Client: The target is the osmotically inducible protein OsmC from Methanospirillum.

Target sequence: MNDSVSKIVECTIDEDKMSENDVQITLTQVDDLCFEATTVSGNKFFVEASAGFGGTGNNPSPLAHFLGALGGCTLIKTKLELVKKGVNCESVSVQLIGTQREIPPHVFETIHLSFTLKGKLEEKVVFETIKEVISLNCPVAVMIGKAVPLTWDYKIVGQNDES

Starting minibinder: QRRLAEEIRERLGALPVPLDRVQRALRLAFPRESVEELVEAREDDEGWFIRFKLKNGEYRTVFVQKQ

Modelled complex:
């Protein structure tokens, strides 16, 4: 039994048309305001209207995914850049707060990123690395920063001996 | 915070940075700490580096990206 939704998904994925520079994702409806995203590699996640916009509250909203992509990209690139610099970072994490405009559409007026890095880390290295990531190395941050003002801070925990 | 905001405005007047973005960033970066002193502020091609000393003795830096 093939429903029309399954056939539509199959028609929208054409591997012969994708170039090495293309990134593709397909979303299909799985509930009233909930959509399943499938990547070319077959990984899946859900996007749902927020509870205040008629969703169930069980899946992340588009704006949550938006912040998640920014946070994930900056975290991954920060980790990788520190490794390139020979710096041993135990862990990195980031909290993102986007402040929405009061008038529809409720775009983010600003996004602030608060990084926490655990390890024996020099402050200049951490600062320069995050700055390079957000300004140059993270494509998500570079794209978003053209449309949304970004600010950020960092905190190092488990630092060098304080004597 | 009102006196700190006035100090930031004065010292950053030659580095036109949107003060509302700085204030918002401060509230988000260290919402439970009070700022004691503005230590350094400078501008480069990517944005504004603004460093504070907090009353708990910590030094913290906020960066405001240019668009």
């Amino acid at each position: 039994m093939n429903d029309s939704v399954s056939k539509i998904v199959e028609c929208t994925i054409d591997e012969d048309k994708m170039s090495e520079n293309d990134v593709q994702i397909t979303l299909t409806q799985v509930d009233d305001l909930c959509f399943e995203a499938t990547t070319v590699s077959g990984n899946k996640f859900f996007v749902e209207a927020s509870a205040g916009f008629g969703g169930t509250g069980n899946n992340p909203s588009p704006l949550a995914h938006f912040l998640g992509a920014l946070g994930g990209c900056t975290l991954i690139k920060t980790k990788l850049e520190l490794v390139k610099k020979g710096v041993n970072c135990e862990s990195v994490s980031v909290q993102l707060i986007g402040t929405q405009r009061e008038i529809p559409p409720h775009v983010f007026e600003t996004i602030h990123l608060s990084f926490t890095l655990k390890g024996k880390l020099e402050e200049k290295v951490v600062f320069e690395t995050i700055k390079e990531v957000i300004s140059l190395n993270c494509p998500v941050a570079v794209m978003i920063g053209k449309a949304v003002p970004l600010t950020w801070d960092y905190k190092i925990v488990g630092q060098n001996d304080e004597s | 915070q009102r006196r700190l905001a006035e100090e930031i405005r004065e010292r950053l007047g030659a580095l036109p940075v949107p003060l509302d973005r700085v204030q918002r960033a401060l509230r988000l970066a260290f919402p439970r700490e009070s700022v004691e002193e503005l230590v350094e502020a400078r501008e480069d091609d990517e944005g504004w580096f603004i460093r504070f000393k907090l009353k708990n003795g910590e030094y913290r830096t906020v960066f405001v990206q240019k668009q």

Consultant: All structures and binding outcomes here are computed rather than measured.

Client: Binder T61 rests on target F127 and Y154. Binder F63, on the same strand, contacts target F127, K131 and W152, pairing backbones with W152. After T61→H + F63→M, does the binder attach better?

Consultant: No, it is predicted to attach less well, and no reliable pose emerges. Either swap could spoil the fit against this aromatic patch. The start remains the parent sequence.

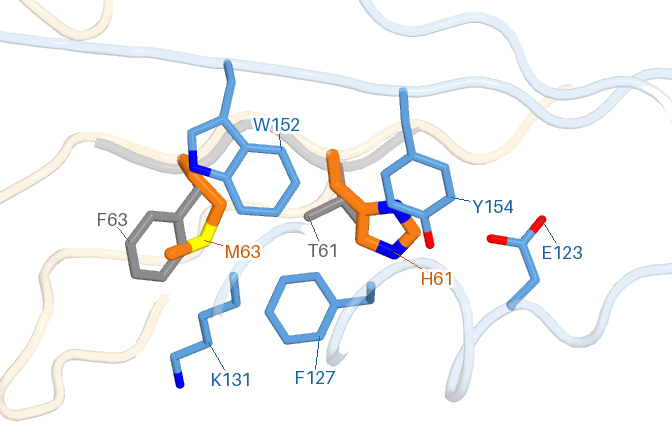
T61→H + F63→M near target F127, K131, W152 and Y154, with old side chains gray, new ones orange and target residues blue. These views use one predicted model apiece and draw its polar contacts as dashes; the text follows the consensus of the predictions, so the two can differ.

Client: Helical A29 sits against target D153. Tell me if A29→F compromises binding.

Consultant: Yes, predicted binding is compromised, so alanine stays. The placement becomes uncertain, probably because the ring needs more room than this spot offers.

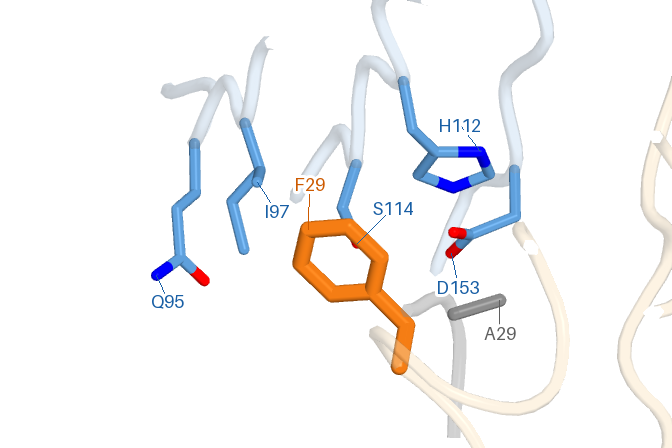
A29→F beside target I97, H112 and D153.

Client: Its neighbor L28 touches target I97 and H112. What does L28→D do to affinity?

Consultant: It raises predicted affinity, and this variant becomes the parent sequence. Aspartate touches the same residues, so the contacts don't explain the gain. A carboxylate may suit a partly exposed site beside histidine.

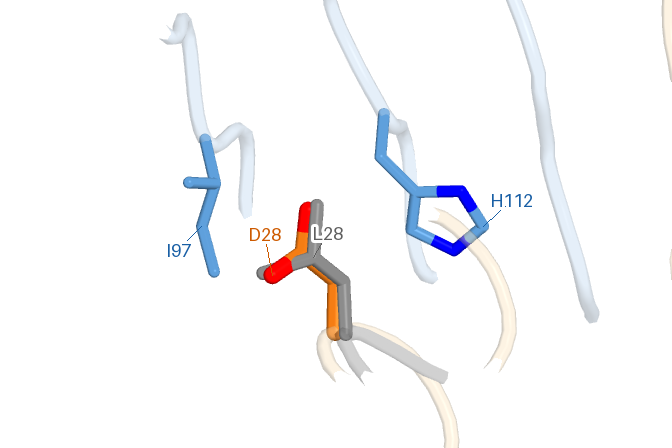
L28→D with target I97 and H112.

Client: Helical R21 meets target P149, and D28 meets target I97 and H112. On the strand, Q65 lies against target I134, L150 and W152, hydrogen bonding to S135, W152 and the L150 backbone. Does R21→E + D28→P + Q65→K improve attachment?

Consultant: No, modelled attachment is far weaker, with no dependable pose, and the variant is dropped. Proline could disrupt the helix, and lysine cannot reproduce glutamine's hydrogen bonding, but the swaps' effects can't be separated.

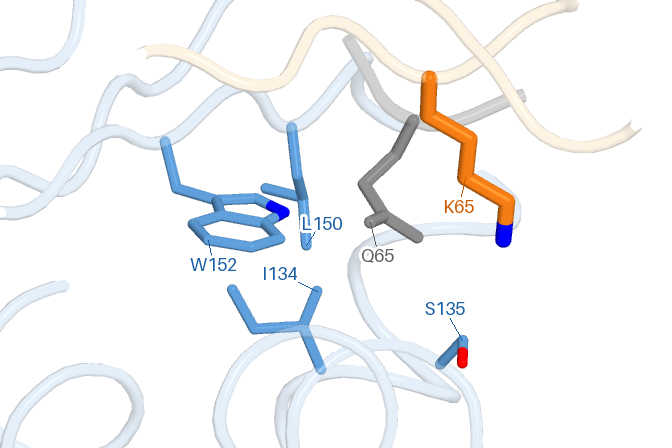
Q65→K among target I134, S135, L150 and W152.

Client: Strand residue E58 only grazes target K155. Does E58→Q hurt binding?

Consultant: No, predicted binding is intact, at about the same level, and the parent sequence stands. Q58 has no lasting contact, and binder R24 leaves target T99. The charge at 58 seems to matter little.

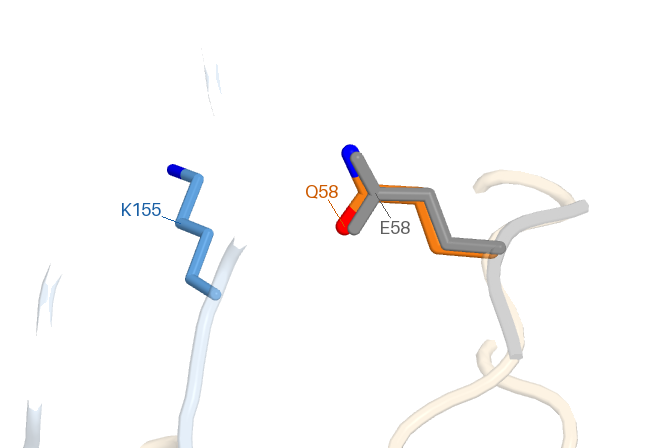
E58→Q near target K155.

Client: D28 contacts target I97 and H112, A29 target D153, and strand residue V64 target T151. How does D28→F + A29→K + V64→W affect affinity?

Consultant: It sharply reduces predicted affinity, so none is kept. The binder finds no convincing position. Every swap adds bulk, which plausibly crowds the target's sheet.

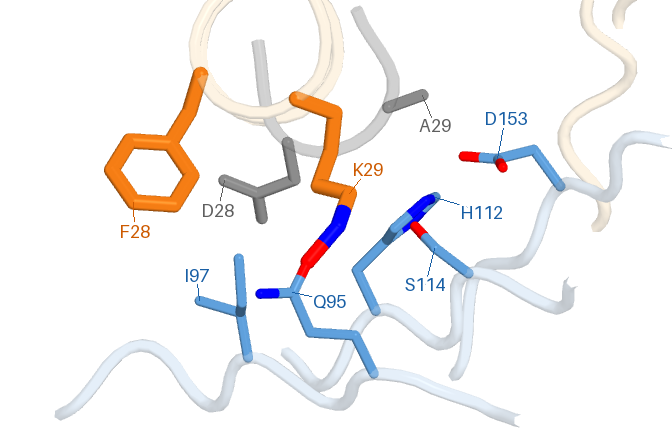
D28→F + A29→K near target I97, H112 and D153.

Client: R21 leans on target P149, while strand residue I50 has no regular target contact. After R21→L + I50→L, does the binder hold on better?

Consultant: Yes, it is predicted to hold better, and both swaps enter the parent sequence. L21 still meets target P149, L50 stays off the interface, and binder R24 loses target T99. Leucine may suit proline's nonpolar ring, though L50 could instead help the binder's fold.

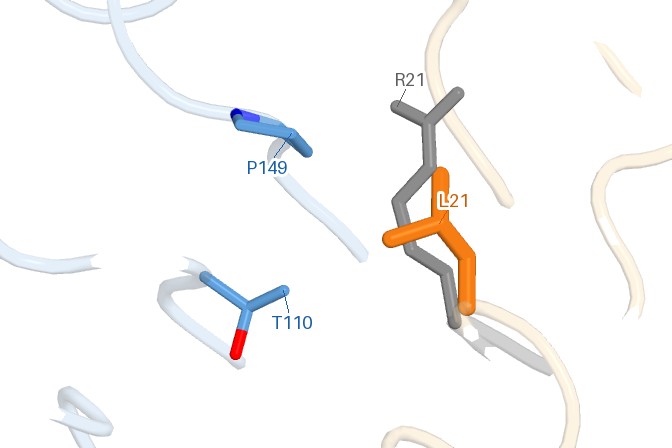
R21→L beside target T110 and P149.

Client: Strand residue R60 forms a salt bridge with target D153, hydrogen bonds to the target's Y154 backbone and lies against its like-charged K155. V64 touches target T151. Is binding compromised by R60→V + V64→Q?

Consultant: Yes, severely in the prediction, and no trustworthy pose remains. Valine cannot make the salt bridge, and glutamine favors strands less than valine does. Either could contribute, and both are discarded.

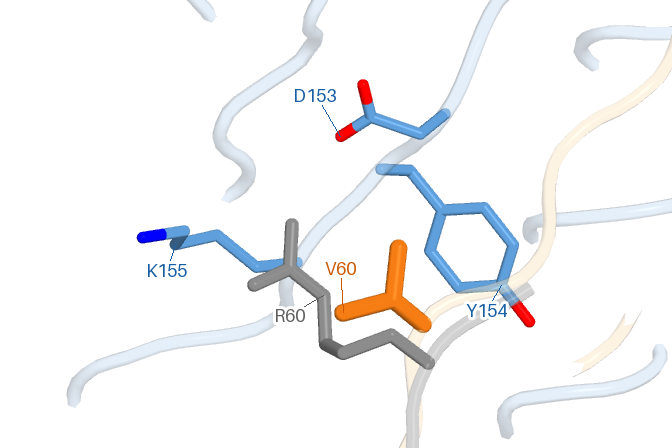
R60→V near target D153, Y154 and K155.

Client: L21 touches target P149, A29 now target H112 and D153, and F63 target F127, K131 and W152. What happens to affinity with L21→I + A29→H + F63→V?

Consultant: Computed affinity falls steeply and the binding arrangement is unresolved, so the parent sequence holds. Added bulk at 29 and the missing ring at 63 are both plausible causes.

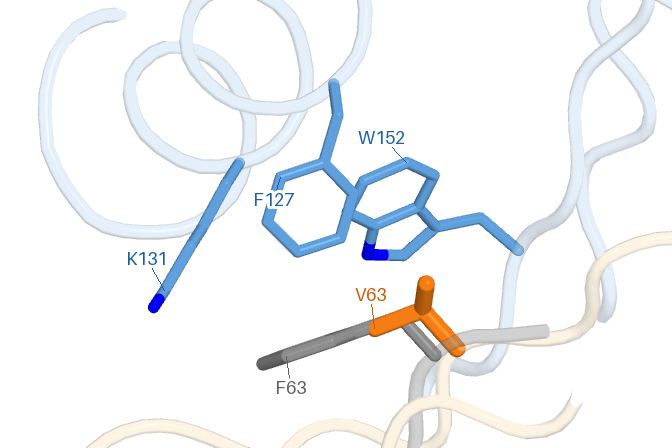
F63→V with target F127, K131 and W152.

Client: Helical Q23 makes no steady contact, strand residue V62 brushes target W152 and D153, and F63 sits against target F127, K131 and W152. Does Q23→L + V62→I + F63→Y make the binder attach better?

Consultant: Yes, predicted attachment improves, and all three are carried forward. Their contacts are unchanged, including the backbone bond from 63 to target W152, while binder R24 regains target T99. Tyrosine preserves the ring, and the other swaps may steady the fold, but none can be credited individually.

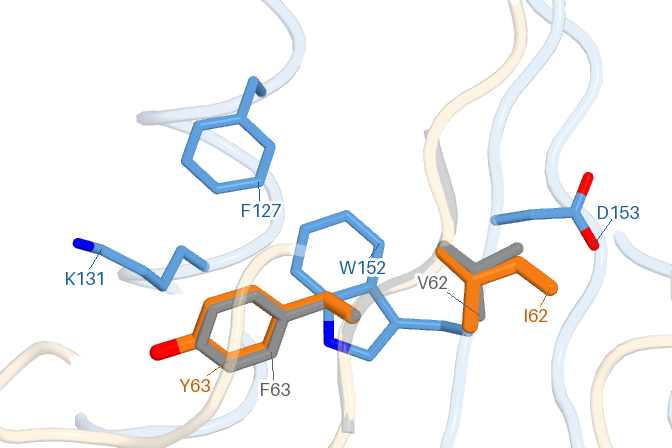
V62→I + F63→Y beside target F127, K131, W152 and D153.

Client: A29 lies against target H112 and D153. Tell me whether A29→E weakens binding.

Consultant: Yes, predicted binding is much weaker, so alanine remains. Glutamate gains a hydrogen bond to target S114 but presses its negative charge against target D153. Repulsion probably adds to a size problem, since uncharged phenylalanine also does poorly here.

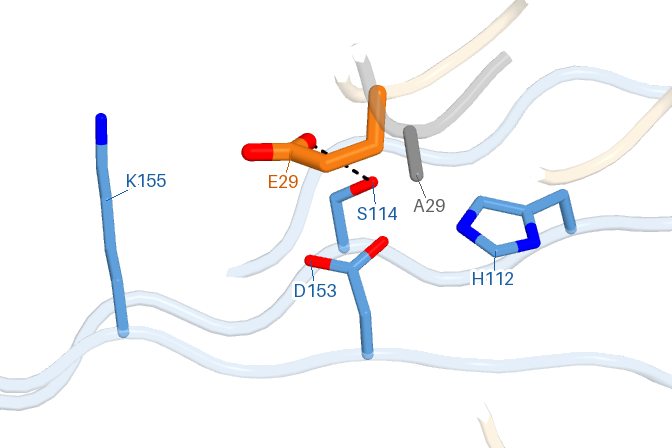
A29→E near target H112, S114 and D153.

Client: Helical R27 hydrogen bonds to target T99. Loop residue E46 forms a salt bridge with target K131 and touches its S135. Q65 has its network with target I134, S135, L150 and W152. What does R27→Q + E46→F + Q65→V do to affinity?

Consultant: It leaves predicted affinity about level, and the parent sequence is retained. Q27 loses contact, F46 lies on target K131, S135 and L136, and V65 keeps only target L150, backbone bond included. New nonpolar packing may offset the lost polar bonds.

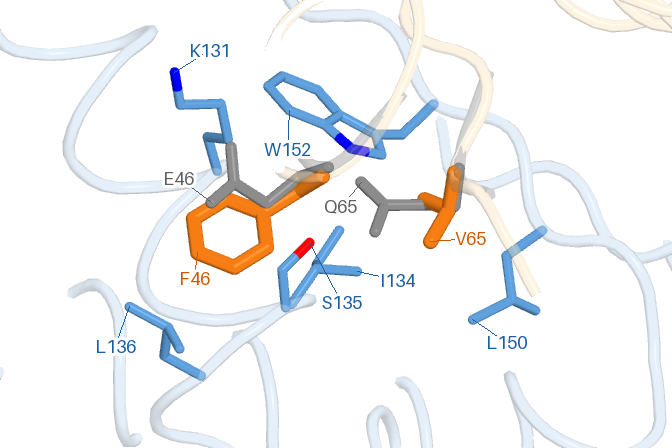
E46→F + Q65→V near target K131, I134, S135, L136, L150 and W152.

Client: Loop residue F30 skims target D153, R60 pairs with that aspartate beside target K155, and terminal Q67 rests on target P149. Is attachment better after F30→I + R60→S + Q67→N?

Consultant: No, it is expected to be weaker, and the variant is set aside. I30 and S60 make no stable contact, and N67 only brushes target G145, V148 and P149. Losing the salt bridge is a plausible cause, though not an isolated one.

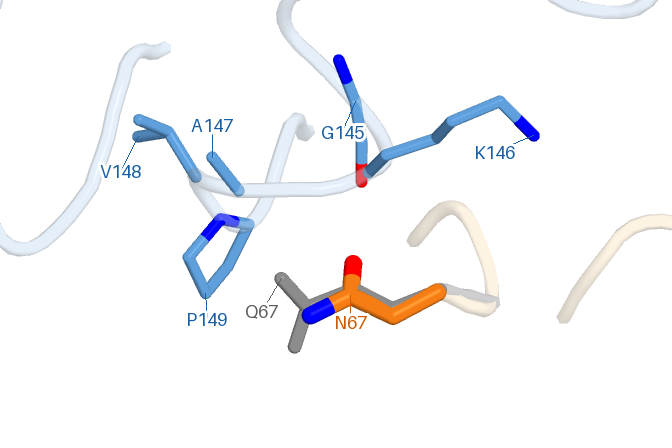
Q67→N near target G145, V148 and P149.

Client: Helical A25 contacts target T151, and Q67 target P149. Does A25→F + Q67→D compromise binding?

Consultant: Yes, heavily in the prediction, with no credible pose, so neither is adopted. A ring may not fit between helix and sheet, and aspartate may be a poor neighbor for the target's largely nonpolar loop.

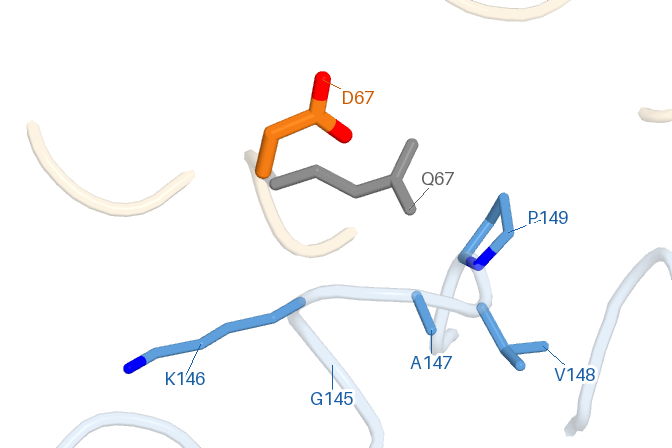
Q67→D beside target A147, V148 and P149.

Client: I62 has just a light touch on target W152 and D153. How does I62→N change affinity?

Consultant: It greatly reduces predicted affinity, so isoleucine stays. N62 skims those residues and target H112. Binder E46 gains packing on target K131, but binder R24 loses target T99, and binder Q65 its hydrogen bond to target S135. Position 62 probably supports the binder's strand and core, where valine and isoleucine fit better than asparagine.

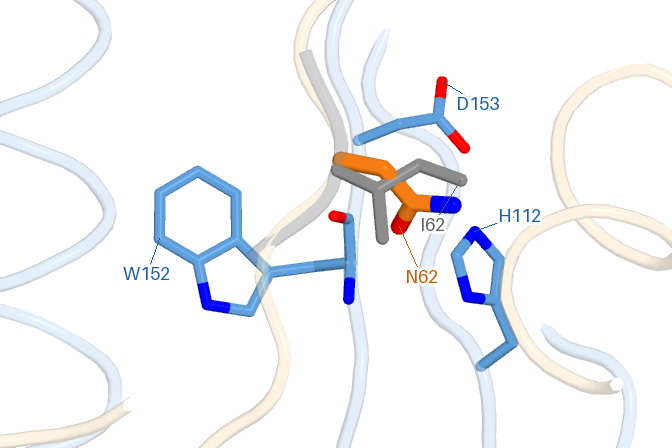
I62→N near target H112, W152 and D153.

Client: D28 touches target I97 and H112, strand residue R51 forms a salt bridge with target E123, and E58 has no steady contact. After D28→E + R51→Y + E58→D, does the binder attach better?

Consultant: No, about as before in the prediction, and the parent sequence stays. E28 keeps the same neighbors, while Y51 and D58 make no lasting contact. The salt bridge seems dispensable, unless another swap compensates.

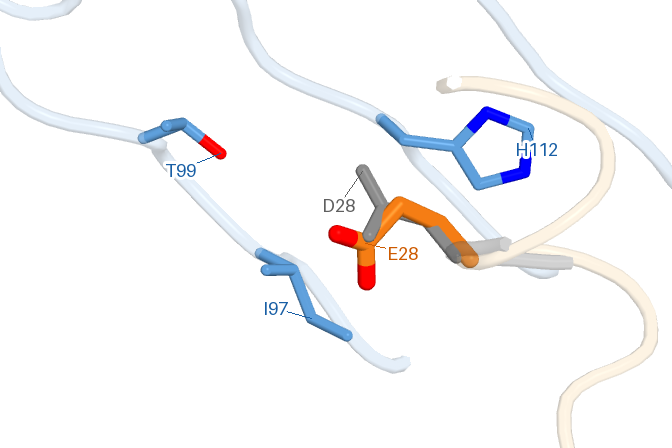
D28→E beside target I97, T99 and H112.

Client: Which design is best overall, and what does this target want?

Consultant: The best carries R21→L + Q23→L + L28→D + I50→L + V62→I + F63→Y. It is predicted to bind far better than the start, with a confidently modelled interface.

Final sequence: QRRLAEEIRERLGALPVPLDLVLRALRDAFPRESVEELVEAREDDEGWFLRFKLKNGEYRTIYVQKQ

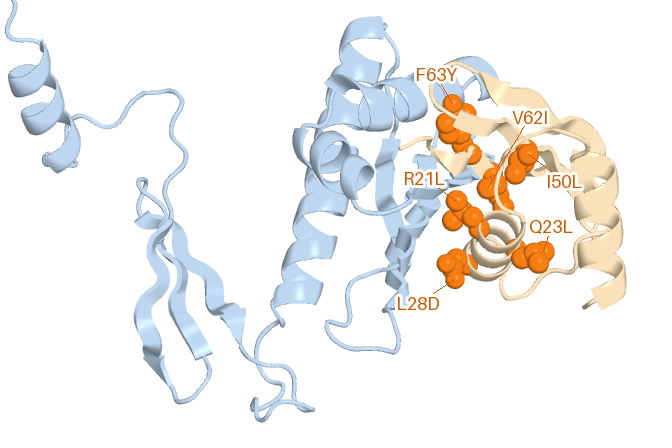
The whole final complex, with the target pale blue, the binder pale orange and side chains that differ from the start as orange spheres.

The predictions favor a binder strand whose backbone pairs with target W152 and L150 through positions 63 and 65. That strand does best with an aromatic at 63 against target F127, K131 and W152, a branched nonpolar residue at 62, and arginine at 60 facing target D153. T61 and V64 are worth keeping, though they are only ever swapped in combination.

On the binder's helix, the predictions favor leucine at 21 by target P149, an acidic residue at 28 by target I97 and H112, and alanine at 29 and probably 25. Binder positions 27, 46, 51, 58 and the side chain at 65 look more flexible, at least in the combinations tried. The clearest things to avoid are bulk or negative charge at 29 and a polar residue such as asparagine at 62.